The starting design is a nanobody (VHH) that sits against the strands and an adjoining helix of the thiamine biosynthesis protein ThiS from Bacteroidota, using its CDR loops and part of its framework.

Target sequence: MMMIVFLNNQLINILEGSTIPVLLKTAGIEDIQGTAVAVNNIVISREVRESHVLNDQDKVLVIRAAKGG

Starting nanobody: QVQLVESGGGLVQAGGSLRLSCAASGSISIDDAMGWYRQAPGKQRELVAAIIGYDRTYYADSVKGRFTISRDNAKNTVYLQMNSLKPGDTAVYYCNLNKLLRGRNIDYWGQGTQVTVSS

A model of the two together, with the target as the first chain:
């Protein structure tokens, strides 16, 4: 069954039960070094990110941490 | 390959209503997500409403209770009924189709239709 999530305020269609890594791959975000991820305004640590299961209409924000700026 | 064509925009007084249509040419599945975005001059494009399946919907807080998204699968068409329009709803409205194909999301966009709400 498919669901929607919002990635950086854009509609993304994914399978129910998808994790954060699956979302990023399907949305074409492959360079995850130096990124921060928040779900519904709560930052998800890199360690938890790997197993974090998303829910329908979750608001996912991906922020690239700038090197020195 | 999918093409999306919006229609139904125009000029309307505050408090009025408009119905936008988005006709899709090409193959659309009930599992595809469709939605409406809008972009006002000088602002970023924002998601307004989305639908997946027959009746699973999302609305931005700014339009809840005023806008209704629906789809007619036989016509490959999605609609946005806009009631109680405000000047702040003035924007170009874009239809979007987001498909999941072979593990990747693919977006299709319409050309946009102008909605202008006068006070």
């Amino acid at each position: 069954m498919m669901m929607i999530v919002f990635l950086n305020n854009q509609l993304i269609n994914i399978l129910e039960g998808s994790t954060i890594p699956v979302l990023l791959k399907t949305a074409g975000i492959e360079d995850i070094q130096g990124t921060a991820v928040a779900v519904n305004n709560i930052v998800i640590s890199r360690e938890v990110r790997e197993s974090h299961v998303l829910n329908d209409q979750d608001k996912v924000l991906v922020i690239r941490a700038a090197k020195g700026g | 390959q999918v093409q999306l064509v919006e229609s139904g925009g125009g000029l309307v007084q505050a408090g009025g209503s408009l119905r936008l249509s988005c006709a899709a040419s090409g193959s659309i599945s009930i599992d595809d997500a469709m939605g409406w975005y809008r972009q006002a001059p000088g602002k970023q494009r924002e998601l307004v409403a989305a639908i997946i399946g027959y009746d699973r919907t999302y609305y931005a807080d700014s339009v809840k209770g005023r806008f209704t998204i629906s789809r007619d699968n036989a016509k490959n068409t999605v609609y946005l009924q806009m009631n109680s329009l405000k000047p702040g709803d003035t924007a170009v409205y874009y239809c979007n189709l987001n498909k999941l194909l072979r593990g990747r999301n693919i977006d299709y966009w319409g050309q946009g239709t102008q909605v202008t709400v006068s006070s």

All structures and binding outcomes here come from computation, not experiment. Numbering is sequential along each chain rather than by an antibody scheme.

Binder Y37, N98, D31 and N105 hydrogen-bond along the target's L11–N13 strand. Binder A33, L47, A50, I52 and Y58 cover a hydrophobic patch around target I4, F6 and L11, while CDR3 reaches the target helix at T26. Each candidate is compared with the incumbent, the best design so far.

With I52→L/R56→Y in CDR2, computed binding goes down. Leucine loses target I4. Tyrosine reaches I4 and hydrogen-bonds to target D56 and Q57, but gives up arginine's salt bridge to target E16 and its bond to the M2 backbone. Either swap could be responsible.

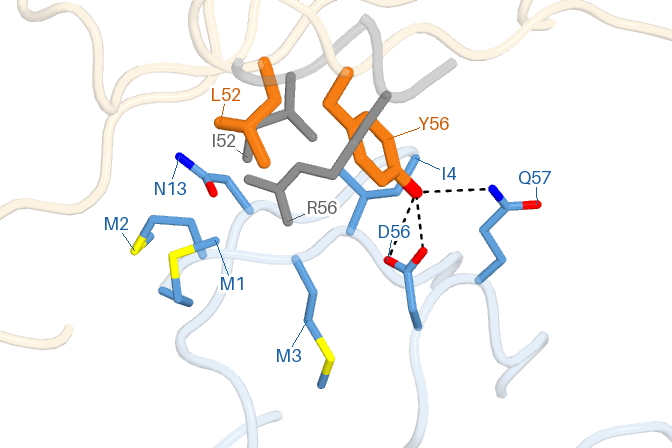
I52→L/R56→Y near target M2, I4, D56 and Q57, with old side chains gray, new ones orange and target residues blue. Each close-up shows one of several predicted models, with close polar atoms joined by dashes; the discussion ignores those that don't recur across predictions.

Y58→A/G103→A, in CDR2 and CDR3, is predicted to diminish binding sharply. The tyrosine ring originally rests against target F6 and Q57, and the glycine grazes target K25 and T26. The candidate cannot be placed reliably; lost aromatic packing and reduced loop flexibility are both plausible causes.

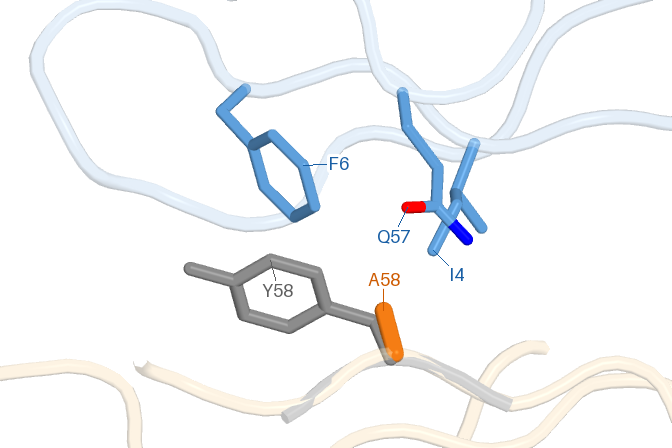
Y58→A overlaid on the incumbent's pose, near target I4, F6 and Q57.

Under R56→L/L100→I, computed binding falls steeply, and no dependable complex emerges. Leucine cannot keep the salt bridge to target E16, while isoleucine reshapes a CDR3 side chain that lay against target M2 and T26. This candidate cannot separate the two effects.

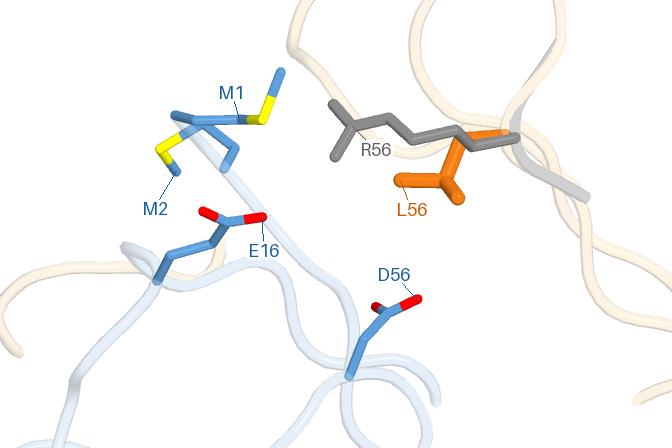
R56→L overlaid on the incumbent's pose, near target M2, E16 and D56.

L100→M is predicted to diminish binding. Methionine keeps target T26 and trades M2 for I14. Meanwhile, binder A33 and A50 leave target L11, and the binder's N98 backbone loses its bond to target N13. The longer side chain may shift how the nanobody meets the strand.

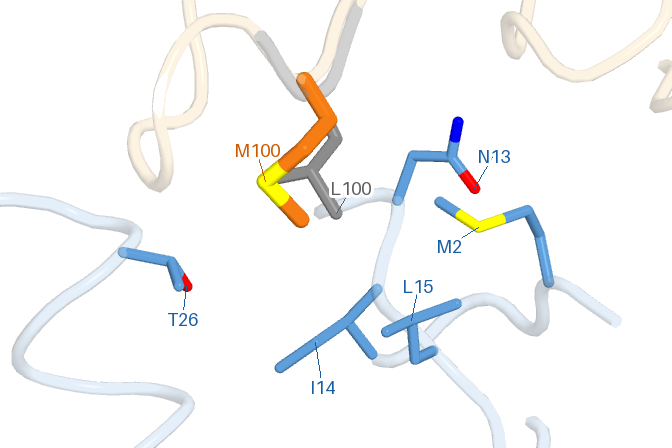
L100→M among target M2, I14 and T26.

Computed binding goes down with D32→R/N105→S, in CDR1 and CDR3. Position 32 only brushes target N13 before and after. Serine keeps the backbone-to-backbone bond with target T26 and meets I12, but lacks asparagine's side-chain bonds to N13 and T26. That loss may matter, although neither swap is isolated.

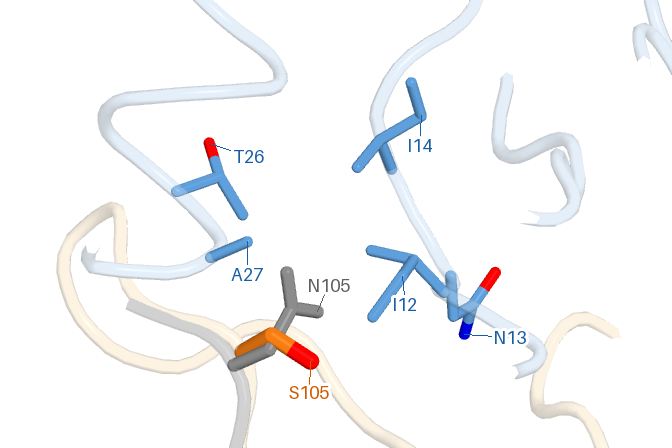
N105→S beside target I12, N13 and T26.

The CDR3 swap N98→H sends computed binding far down. Asparagine hydrogen-bonds to the backbone of target L11 and N13, whereas the histidine candidate has no trustworthy placement. A ring probably cannot reproduce the small amide's fit against the strand.

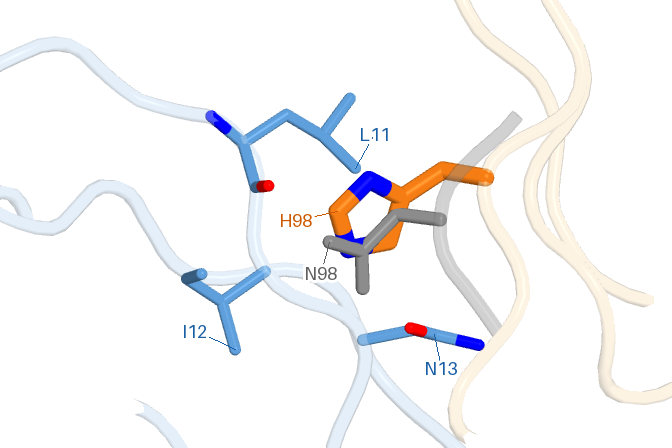
N98→H beside target L11, I12 and N13.

A50→L, in CDR2, is predicted to diminish binding. Leucine adds target I4 to alanine's contact with L11, but binder Y37 loses its bond to the L11 backbone and binder A33 loses its packing. The extra bulk appears to displace its neighbours.

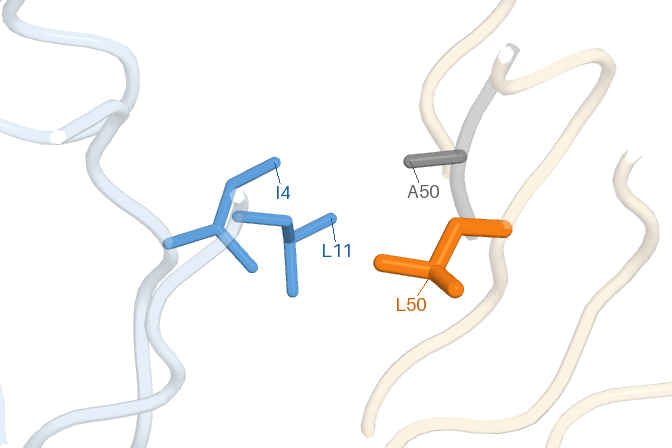
A50→L against target I4 and L11.

For D32→V, computed binding goes down. Valine, like aspartate, only skims target N13. Elsewhere, contacts form with target Q10 and T26 while some packing against L11 and M2 disappears. The local contacts do not explain the decline.

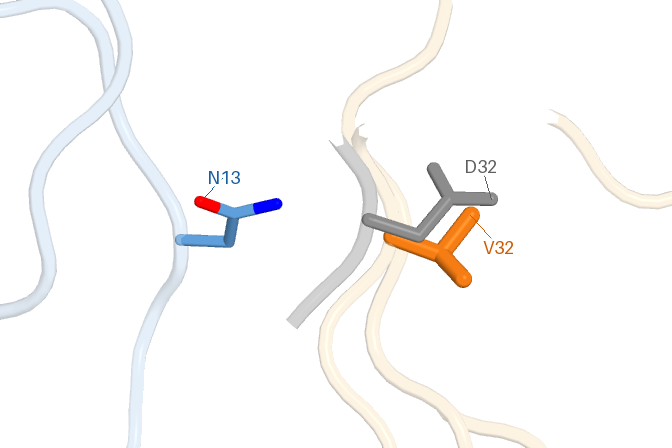
D32→V next to target N13.

D32→R/R56→M is predicted to diminish binding greatly, leaving the pose uncertain. Binder D32 makes little contact to begin with, while methionine removes the charge that pairs binder R56 with target E16. Every candidate replacing R56 has fared worse, which suggests that arginine matters, though each also carries another swap.

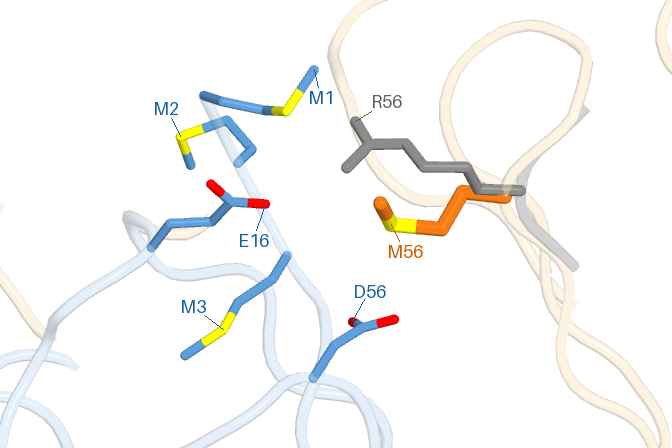
R56→M overlaid on the incumbent's pose, near target M2, E16 and D56.

With K99→F in CDR3, computed binding goes up, and this candidate replaces the starting design as the incumbent. Lysine has no consistent target contact, phenylalanine merely grazes target N13, and binder R104 loses its bond to the target K25 backbone. These contacts do not account for the gain; an effect on loop shape is one possibility.

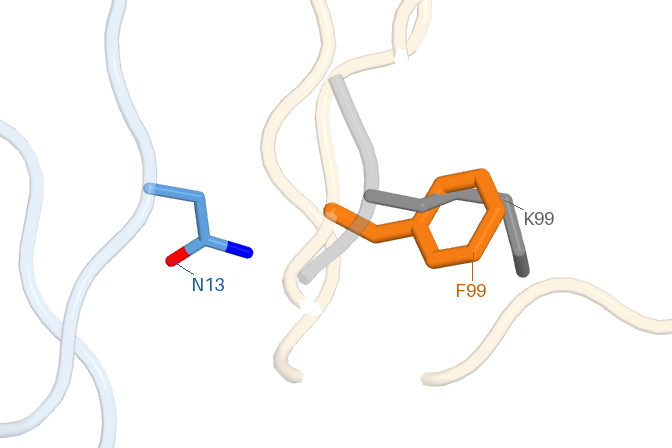
K99→F next to target N13.

Adding N105→L is predicted to boost binding, and the swap is carried forward. Leucine gives up side-chain hydrogen bonds to target N13 and T26, but nestles against I12 and T26 and preserves the backbone bond to T26. Binder I52 also gains target L11 and N13 as binder A33 and A50 withdraw. The site seems to reward a sizeable nonpolar side chain, which the earlier serine does not supply.

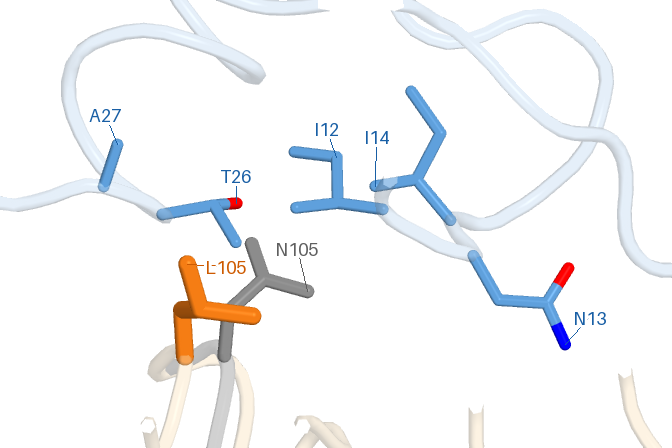
N105→L beside target I12, N13 and T26.

N96→R, at the base of CDR3, drives computed binding far down. Asparagine lightly contacts target Q10, whereas arginine reaches the target L11 backbone. Despite that new hydrogen bond, binder D107 loses its bond to Q10, and binder I52 and Y58 lose some packing. The long, charged side chain may crowd the strand.

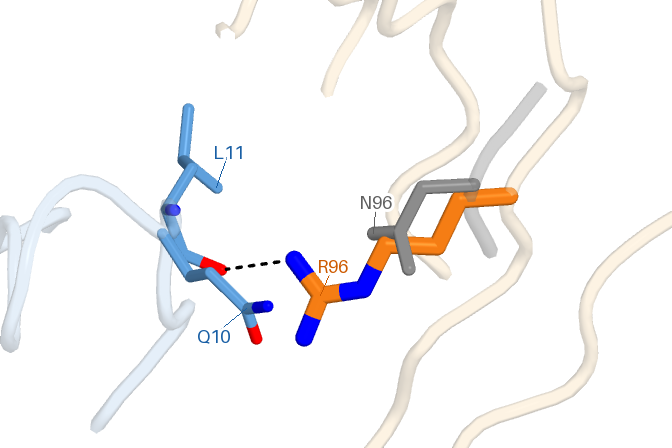
N96→R near target Q10 and L11.

D107→N, in CDR3, leaves computed binding essentially unchanged, so the incumbent stays. Both side chains hydrogen-bond to target Q10, suggesting that this contact needs no negative charge.

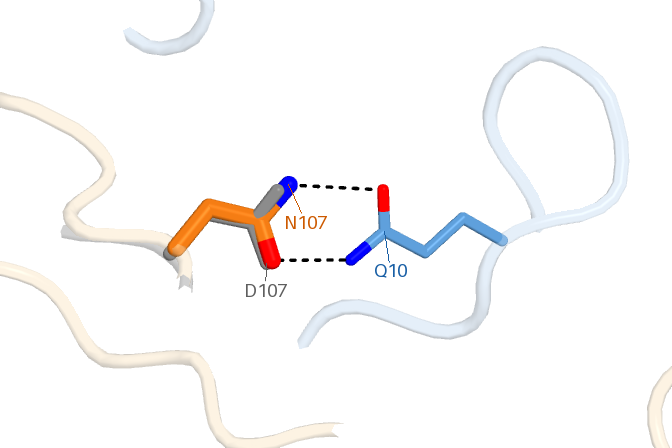
D107→N facing target Q10.

N98→Y is predicted to diminish binding severely. In the incumbent, asparagine bonds to the target L11 backbone and lies against I12; with tyrosine, the complex cannot be modelled with confidence. As with histidine, the likely problem is a ring where a compact amide fits.

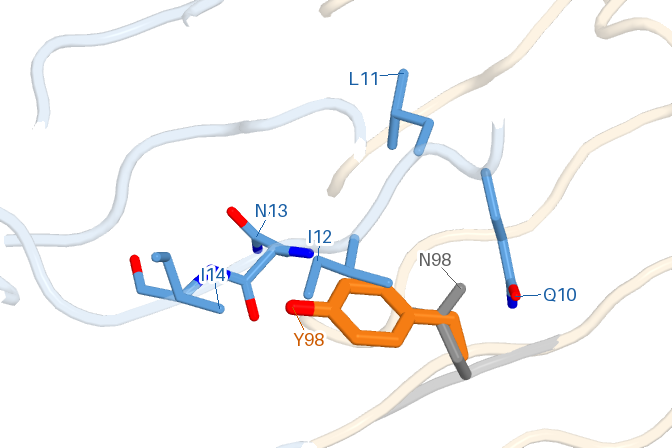
N98→Y overlaid on the incumbent's pose, along target Q10 to I14.

With L100→I/D107→N, computed binding goes up, and both swaps join the incumbent. Leucine at 100 has by now only glancing contacts, whereas isoleucine settles against target I14 and T26. Position 107 keeps its bond to target Q10. Because D107→N alone is neutral on the same background, isoleucine's branched shape probably supplies the gain, though the swaps may cooperate. Its earlier poor showing may reflect the accompanying R56→L or the different CDR3.

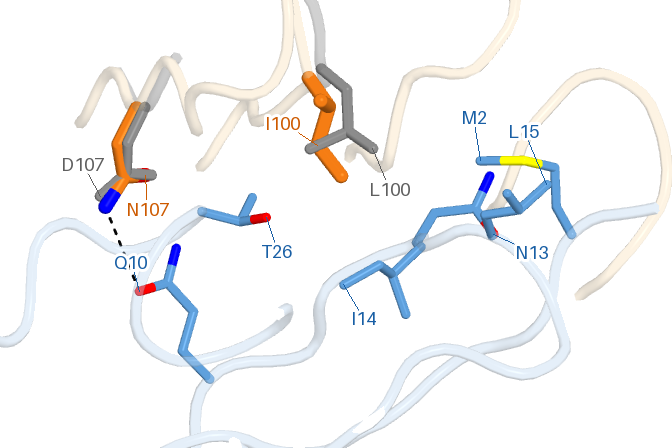
L100→I/D107→N with target Q10, I14 and T26.

Computed binding holds about level with N107→L, which is not retained. Leucine replaces the hydrogen bond to target Q10 with packing, while binder Y37 picks up a bond to Q10, perhaps compensating.

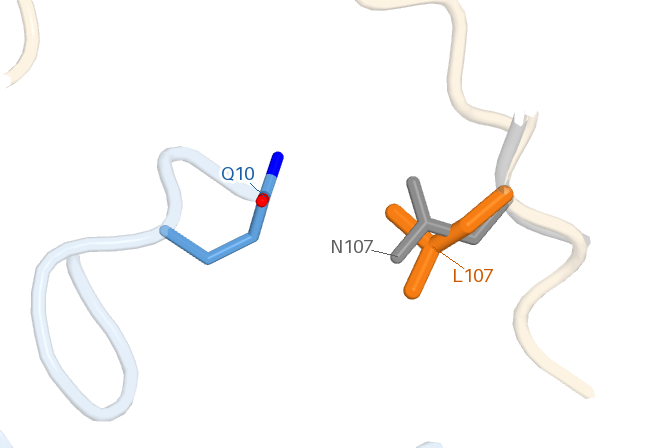
N107→L facing target Q10.

The best design overall carries K99→F/L100→I/N105→L/D107→N. Its computed binding is far above that of the start, and its interface is predicted with confidence.

Final nanobody: QVQLVESGGGLVQAGGSLRLSCAASGSISIDDAMGWYRQAPGKQRELVAAIIGYDRTYYADSVKGRFTISRDNAKNTVYLQMNSLKPGDTAVYYCNLNFILRGRLINYWGQGTQVTVSS

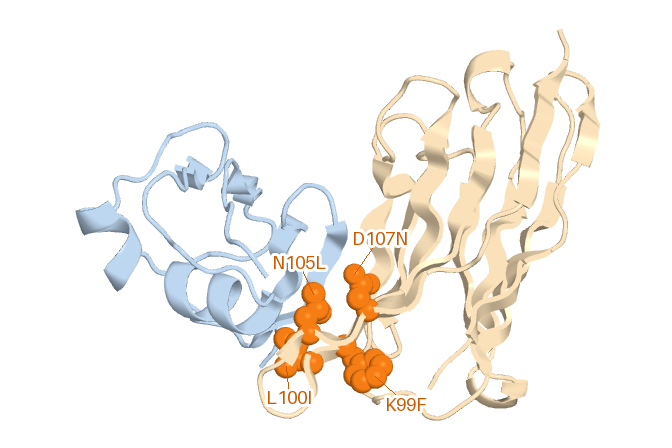
The final complex, with the target pale blue, the binder pale orange and side chains that differ from the start as orange spheres.

The predictions favor a binder that hydrogen-bonds along the target's Q10–N13 strand and covers the nonpolar surface around it. Binder Y37 and N98 bond to the target L11 backbone, binder D31 uses its backbone to hold target N13, and binder N96 and N107 engage target Q10. The binder's hydrophobic L47, I52 and Y58 cover target I4, F6 and L11. Arginine appears worth keeping at binder position 56, where it ends up paired with the target's D56.

Toward target I12, I14 and T26, the predictions favor branched aliphatic side chains in CDR3: isoleucine at 100 and leucine at 105, with the backbone bond to T26 intact. Phenylalanine is preferred to lysine at binder position 99 for reasons the contacts leave open, and 107 tolerates aspartate, asparagine or leucine. The models disfavor valine at 32, methionine at 100 and added bulk against the strand: leucine at 50 and, especially, arginine at 96 or a ring at 98.